# Changing a minibinder against V-type ATP synthase subunit F

The target is V-type ATP synthase subunit F from Nitrososphaerota.

Target sequence: MKIFTVGSKSFVTSFQLAGVPGIISESPQKALEDIKKLTDDSDVGLVLVSDDITESINDELTALRAEKSTLVFALPATGSEKTEVDYRVMLKKILGV

Starting binder sequence: SPPPKEVLIERIEIAVEAGDMTAAGAAIKQLVDNKGKDRKEMEEVAEEIQKAYKKGIEKLKKQ

Structure prediction before any mutation:
């Protein structure tokens, strides 16, 4: 079955480089609409969503998960905090830890 | 031949710990292509993906 991503441009494009198709969504409302469309596609088995989007639509996603067999996974908040994450990763590389 | 499932799961965790989302995506895609052929298999694979991803995030945030 197919896998898709929904999220920010950086989240989606990182996965696109790995061969995972996705939909860039600029708002939580657009993301919810895109996720709903993907859950209606019987070939789609898994949708990965960045946690920064799911925080504001958690209730809607809970309802969608109860209605549809398609898996919608929110990935923990690394894509939404990429400036902080990048800084910590860079410092660790410099310090050799 | 394709890597065993356990190797791909470990690659997800390591890539996420390093903040390398493209490498994580490559391991996830390969795992799904190999083991996510129907809805039952997808449920099993997706559970392993989430666990490995969360472990990687925990390590990244603690370091």
């Amino acid at each position: 079955m197919k896998i898709f991503t929904v999220g920010s441009k950086s989240f989606v494009t990182s996965f696109q480089l790995a061969g995972v198709p996705g939909i860039i969504s600029e708002s939580p409302q657009k993301a919810l609409e895109d996720i709903k469309k993907l859950t209606d596609d019987s070939d789609v088995g898994l949708v990965l969503v960045s946690d920064d989007i799911t925080e504001s639509i958690n209730d809607e996603l809970t309802a969608l998960r109860a209605e549809k067999s398609t898996l919608v996974f929110a990935l923990p908040a690394t894509g939404s905090e990429k400036t902080e994450v990048d800084y910590r990763v860079m410092l660790k590389k410099i310090l050799g830890v | 031949s394709p890597p065993p499932k356990e190797v791909l799961i470990e690659r997800i965790e390591i890539a996420v710990e390093a903040g390398d989302m493209t490498a994580a995506g490559a391991a996830i895609k390969q795992l799904v292509d190999n083991k996510g052929k129907d809805r039952k298999e997808m449920e099993e694979v997706a559970e392993e993906i989430q666990k490995a991803y969360k472990k990687g995030i925990e390590k990244l945030k603690k370091q």

All structures and outcomes here are a model's predictions, plausible but not verified by measurement.

## Design 1: K5R

The starting binder is the first template. What happens when K5, in its first helix, becomes arginine?

Result: The design is predicted to bind more tightly. Neither side chain has a steady target contact, so the effect seems indirect. Binder M42, E47 and Q50 gain contacts with target L71, F73 and L75, respectively. Binder G36 and R39 let go of target M1, and R39 loses a hydrogen bond to target S69 while keeping one to its backbone. K5R joins the template.

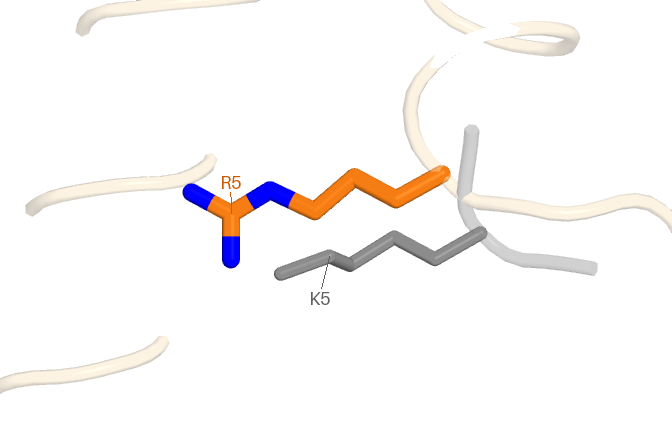
K5R, with the old side chain gray and the new one orange; target residues, blue in close-ups, are too distant to appear here. In every panel, a dashed line is a polar contact in that particular model; the text counts only contacts that most of the models share.

## Design 2: K61P

How does proline fare in place of K61, near the end of the binder's third helix?

Result: K61P is expected to hurt. The lysine only grazes target A77 and T78, and proline makes no lasting contact. Proline also lacks a backbone NH, so it may fray the helix end. The template keeps K61.

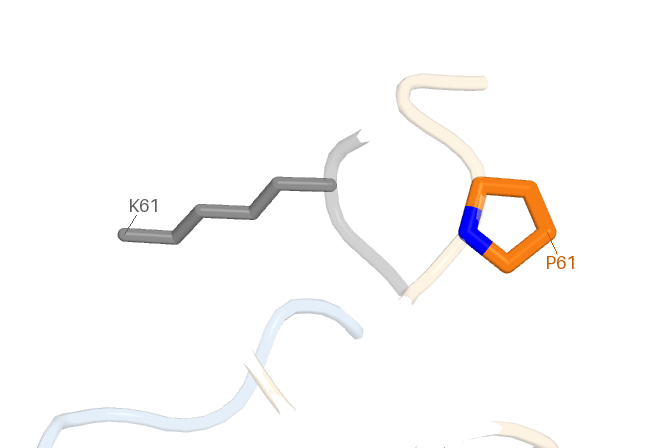
K61P, with the old binder laid onto the new pose and no target residue near enough to draw.

## Design 3: Q50W

What follows when Q50, midway along the binder's third helix, becomes tryptophan?

Result: This design is predicted to bind far more weakly. Both side chains rest against target F73 and L75, but only glutamine hydrogen-bonds to the backbone of target A74. The binder shifts, and its E47 leaves target F73. The lost bond, the extra bulk or both may be responsible. Q50 stays.

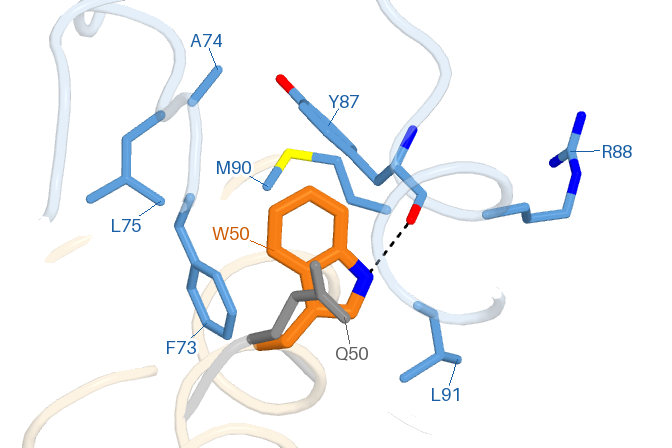
Q50W, with the old binder laid onto the new pose, among target residues including F73, A74 and L75.

## Design 4: I57Y

Binder I57 lies farther along the third helix. What does tyrosine do there?

Result: I57Y is expected to help. Isoleucine touches P76 and T78 in a target loop. Tyrosine keeps both, adds target A77 and hydrogen-bonds to its backbone, while binder Y53 gains contact with target F15. A broad ring with a polar tip probably suits a loop offering both a proline surface and backbone partners. The template takes Y57.

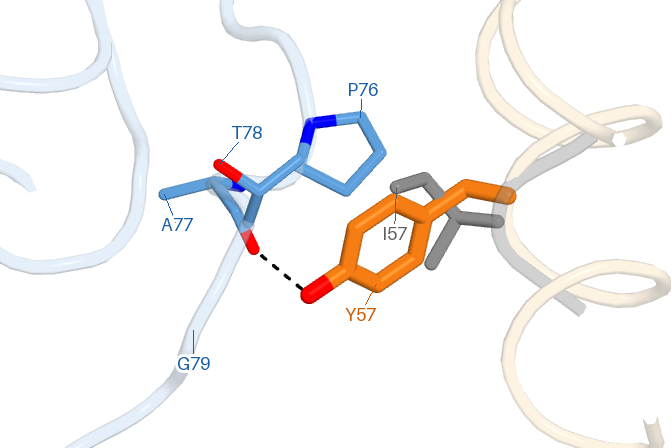
I57Y beside target P76, A77, T78 and G79.

## Design 5: R39E

What comes of reversing the charge at R39, early in the binder's third helix?

Result: A much weaker binder is expected. Arginine lies against target S69 and hydrogen-bonds to its backbone, whereas glutamate holds no steady contact. Binder Y53 also loses target F15. Glutamate is shorter and cannot donate a hydrogen bond to a backbone carbonyl, which may explain the drop. R39 is retained.

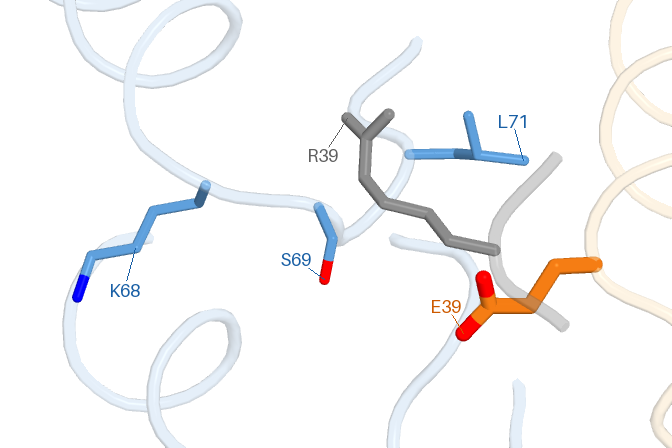
R39E near target K68, S69 and L71.

## Design 6: K29I

How does the binder respond to isoleucine at K29, in its second helix?

Result: It is predicted to bind far worse. Isoleucine keeps lysine's contacts with target G19 and V20 and adds A18. Nearby, binder M21 gains contact with target S14, but binder T22 loses its hydrogen bond to that residue's backbone. A branched side chain may fit less well than flexible lysine, though the contacts hardly explain so large a loss. K29 remains.

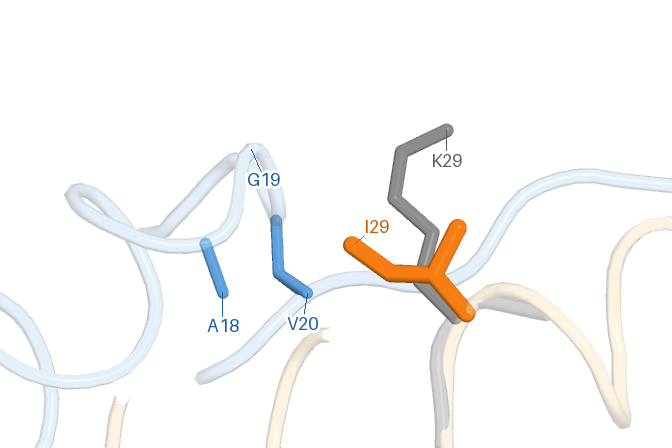
K29I alongside target A18, G19 and V20.

## Design 7: Y57G

What is the effect of glycine at position 57 of the binder's third helix?

Result: Y57G is expected to hurt greatly. Tyrosine's contacts with target P76, A77 and T78 vanish, hydrogen bond included. The binder moves, and its E47, Q50 and Y53 lose target F73, L75 and F15, respectively. This suggests that the ring steadies the whole helix on the target, although glycine may also destabilize the helix itself. The template keeps Y57.

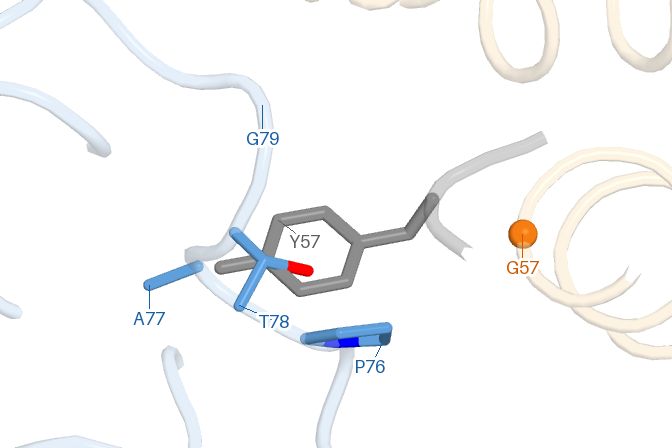
Y57G next to target P76, A77, T78 and G79.

## Design 8: E43R

Suppose E43, in the binder's third helix, becomes arginine. What happens?

Result: Predicted binding is about the same. Either side chain touches target L71, probably through its hydrocarbon stem, which would make the charge unimportant. The pose adjusts, bringing binder G36 and R39 back to target M1, and R39 trades its backbone partner from target S69 to S42. The change is not carried forward.

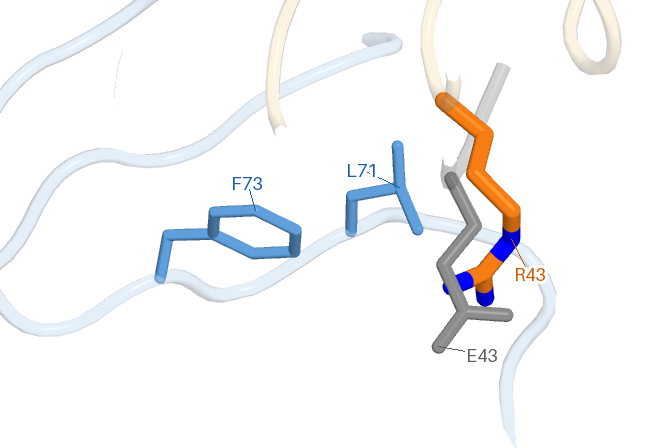
E43R with target L71 and F73.

## Design 9: I28K and K29F

What happens when neighbours I28 and K29 in the binder's second helix become lysine and phenylalanine?

Result: The pair is far inferior by the score. In the template, I28 meets target F15, and K29 meets target G19 and V20. The variant cannot be placed reliably, so its contacts are unknown. Burying a charge against F15 could be costly, but neither change is tested alone. Both are dropped.

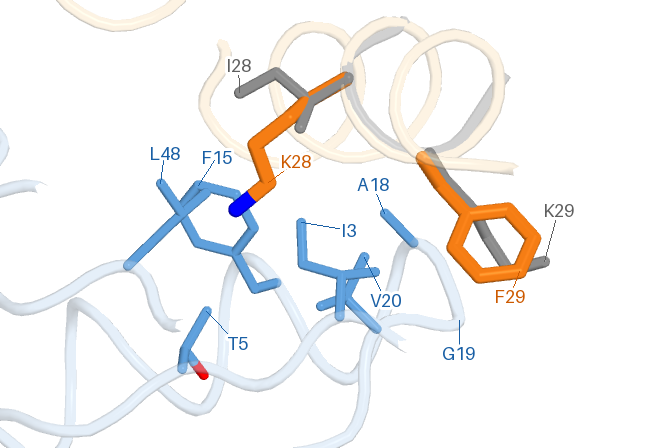
I28K and K29F laid onto the earlier design's pose, with target residues including F15, G19 and V20.

## Design 10: T22V and D38S

Binder T22, in the second helix, becomes valine, and D38, in a loop, becomes serine. How does this compare with the template?

Result: Tighter binding is predicted. Threonine hydrogen-bonds to the backbone of target S14 and touches L17 and A18. Valine gives up the bond but nestles against all three, plausibly suiting this largely nonpolar helix face. Binder position 38 has no steady contact before or after, and binder Y53 loses target F15. Neither change can be credited separately, and both enter the template.

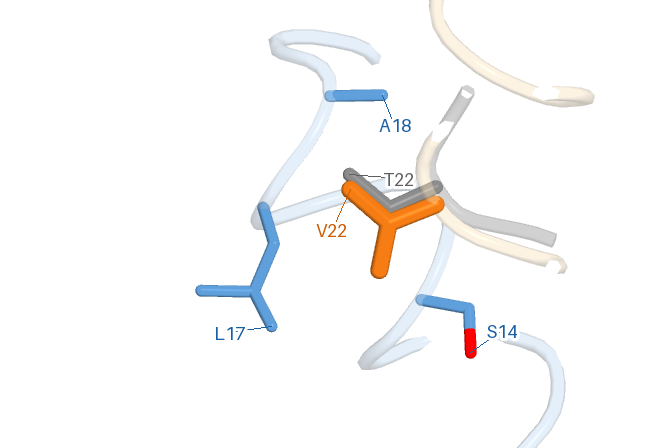
T22V against target S14, L17 and A18.

## Design 11: K35Y

What does tyrosine do at K35, in the loop after the binder's second helix?

Result: The design is predicted to bind worse. Neither residue engages the target steadily, so the cost is presumably indirect. Binder M42 loses target L71, and binder Y57 loses a hydrogen bond it makes in the template to the backbone of target T78. New links from binder R39 to target M1 and binder Y53 to the backbone of target P76 apparently do not compensate. K35 stays.

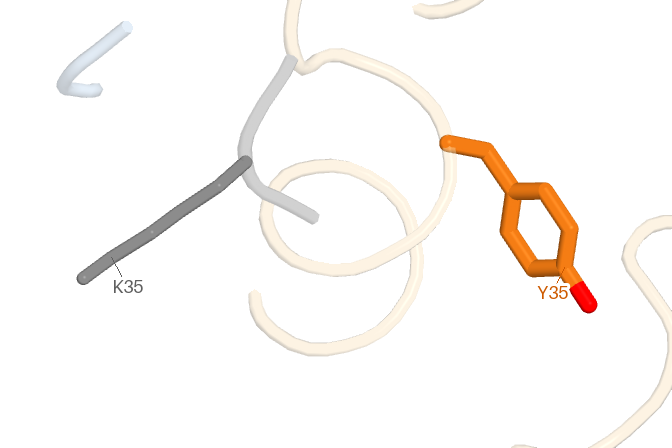
K35Y, with the old binder laid onto the new pose and no target residue within drawing range.

## Design 12: I28L and Y57R

How does the binder fare with leucine at 28 in its second helix and arginine at 57 in its third?

Result: It is expected to be a weaker binder. Leucine keeps target F15 and adds L48. Arginine retains target P76 and the hydrogen bond to A77, but loses tyrosine's snug fit against A77 and T78 and its bond to T78. Poorer coverage of that loop is a possible cause, though the two changes are not separated. Neither is kept.

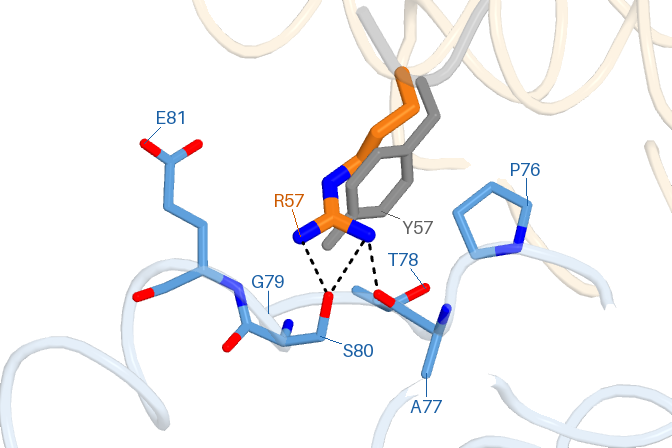
Y57R beside the target stretch from P76 to E81.

## Design 13: K54E

What follows a charge reversal at K54, in the binder's third helix?

Result: The design is roughly level with the template by the score. Glutamate touches target P76 just as lysine does, suggesting that this uncharged partner is indifferent to the sign of the charge. The template keeps K54.

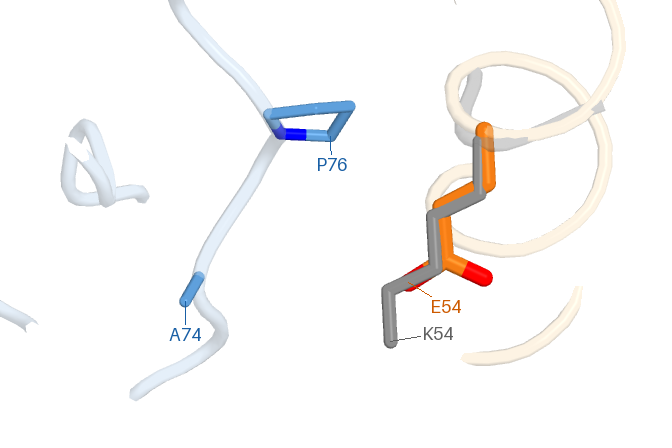
K54E near target A74 and P76.

## Design 14: G36A

What happens when G36, in the loop before the binder's third helix, becomes alanine?

Result: G36A is predicted to bind more weakly. Neither residue has a steady target contact, yet the binder repositions. Its M42 leaves target L71 and its Y57 loses the bond to target T78, while its Y53 gains one to the backbone of target P76. The loop may need a backbone shape that glycine adopts more easily. G36 remains.

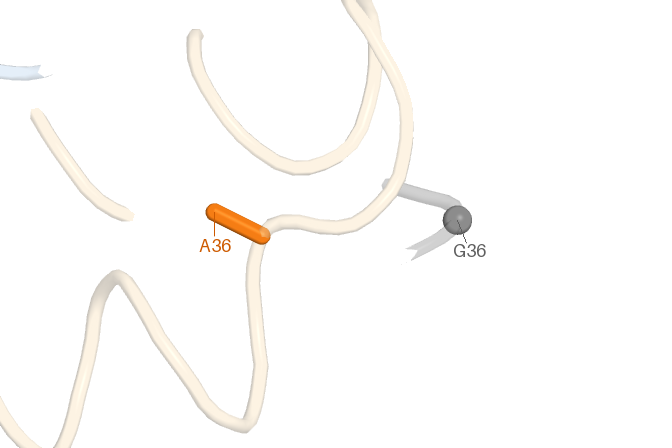
G36A, with the old binder laid onto the new pose and no target residue close enough to show.

## Design 15: K29D and R39I

What comes of pairing aspartate at 29, in the binder's second helix, with isoleucine at 39, in its third?

Result: Together they are expected to hurt badly. Aspartate keeps target V20 but loses G19. Isoleucine gives up arginine's contacts with target S69 and L71, including the backbone hydrogen bond. Binder Y57 loses its bond to target T78, although binder M21 gains contacts. Earlier single changes suggest that both positions are sensitive, so either could contribute. The template is unchanged.

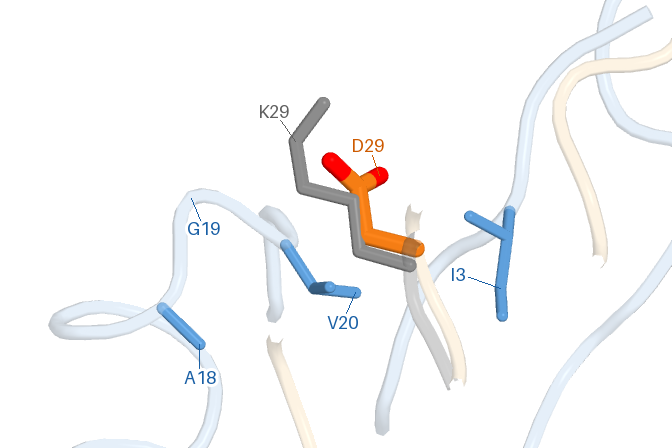
K29D with target I3, A18, G19 and V20.

## Design 16: Q50M

How does methionine serve in place of Q50 in the binder's third helix?

Result: Binding is predicted to be far weaker. Methionine is close to glutamine in size and still touches target F73 and L75, but the hydrogen bond to the backbone of target A74 is gone. Tryptophan loses the same bond, so glutamine's amide is probably what matters. Q50 stays.

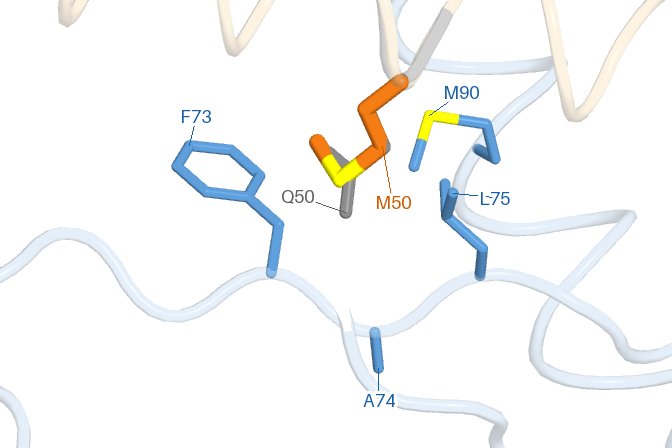
Q50M, with the old binder laid onto the new pose, beside target F73, A74, L75 and M90.

## The final design: K5R, T22V, D38S and I57Y

Design 10 is the best overall and is predicted to bind far more tightly than the starting binder, with a confidently modelled interface.

Final sequence: SPPPREVLIERIEIAVEAGDMVAAGAAIKQLVDNKGKSRKEMEEVAEEIQKAYKKGYEKLKKQ

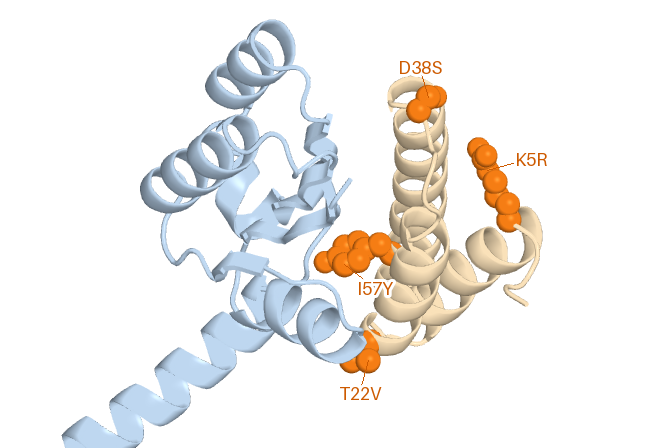
The final complex, with the target pale blue, the binder pale orange and the side chains changed by K5R, T22V, D38S and I57Y as orange spheres.

## What this target wants from a binder

The predictions favor a third helix that covers target L71, F73, L75 and P76 while hydrogen-bonding to the nearby backbone. Binder R39 supplies a long donor for target S69, binder Q50 an amide for target A74, and binder Y57 a polar-tipped ring for target A77 and T78. Binder M42, A46, E47 and Y53 fill out this face, while positions 43 and 54 accept either charge.

On the binder's second helix, the favored set is nonpolar V22 against target L17 and A18, nonpolar I28 and V32 against target F15 and I3, and long, flexible K29 beside target G19 and V20. Binder V22 is supported only together with S38, and R5 appears to help indirectly.

The predictions argue against removing the binder's hydrogen-bonding groups at 39 and 50, stripping the side chain from 57, or placing isoleucine at 29. They also disfavor tyrosine at 35, alanine at 36 and proline at 61, even though those positions make little or no contact with the target.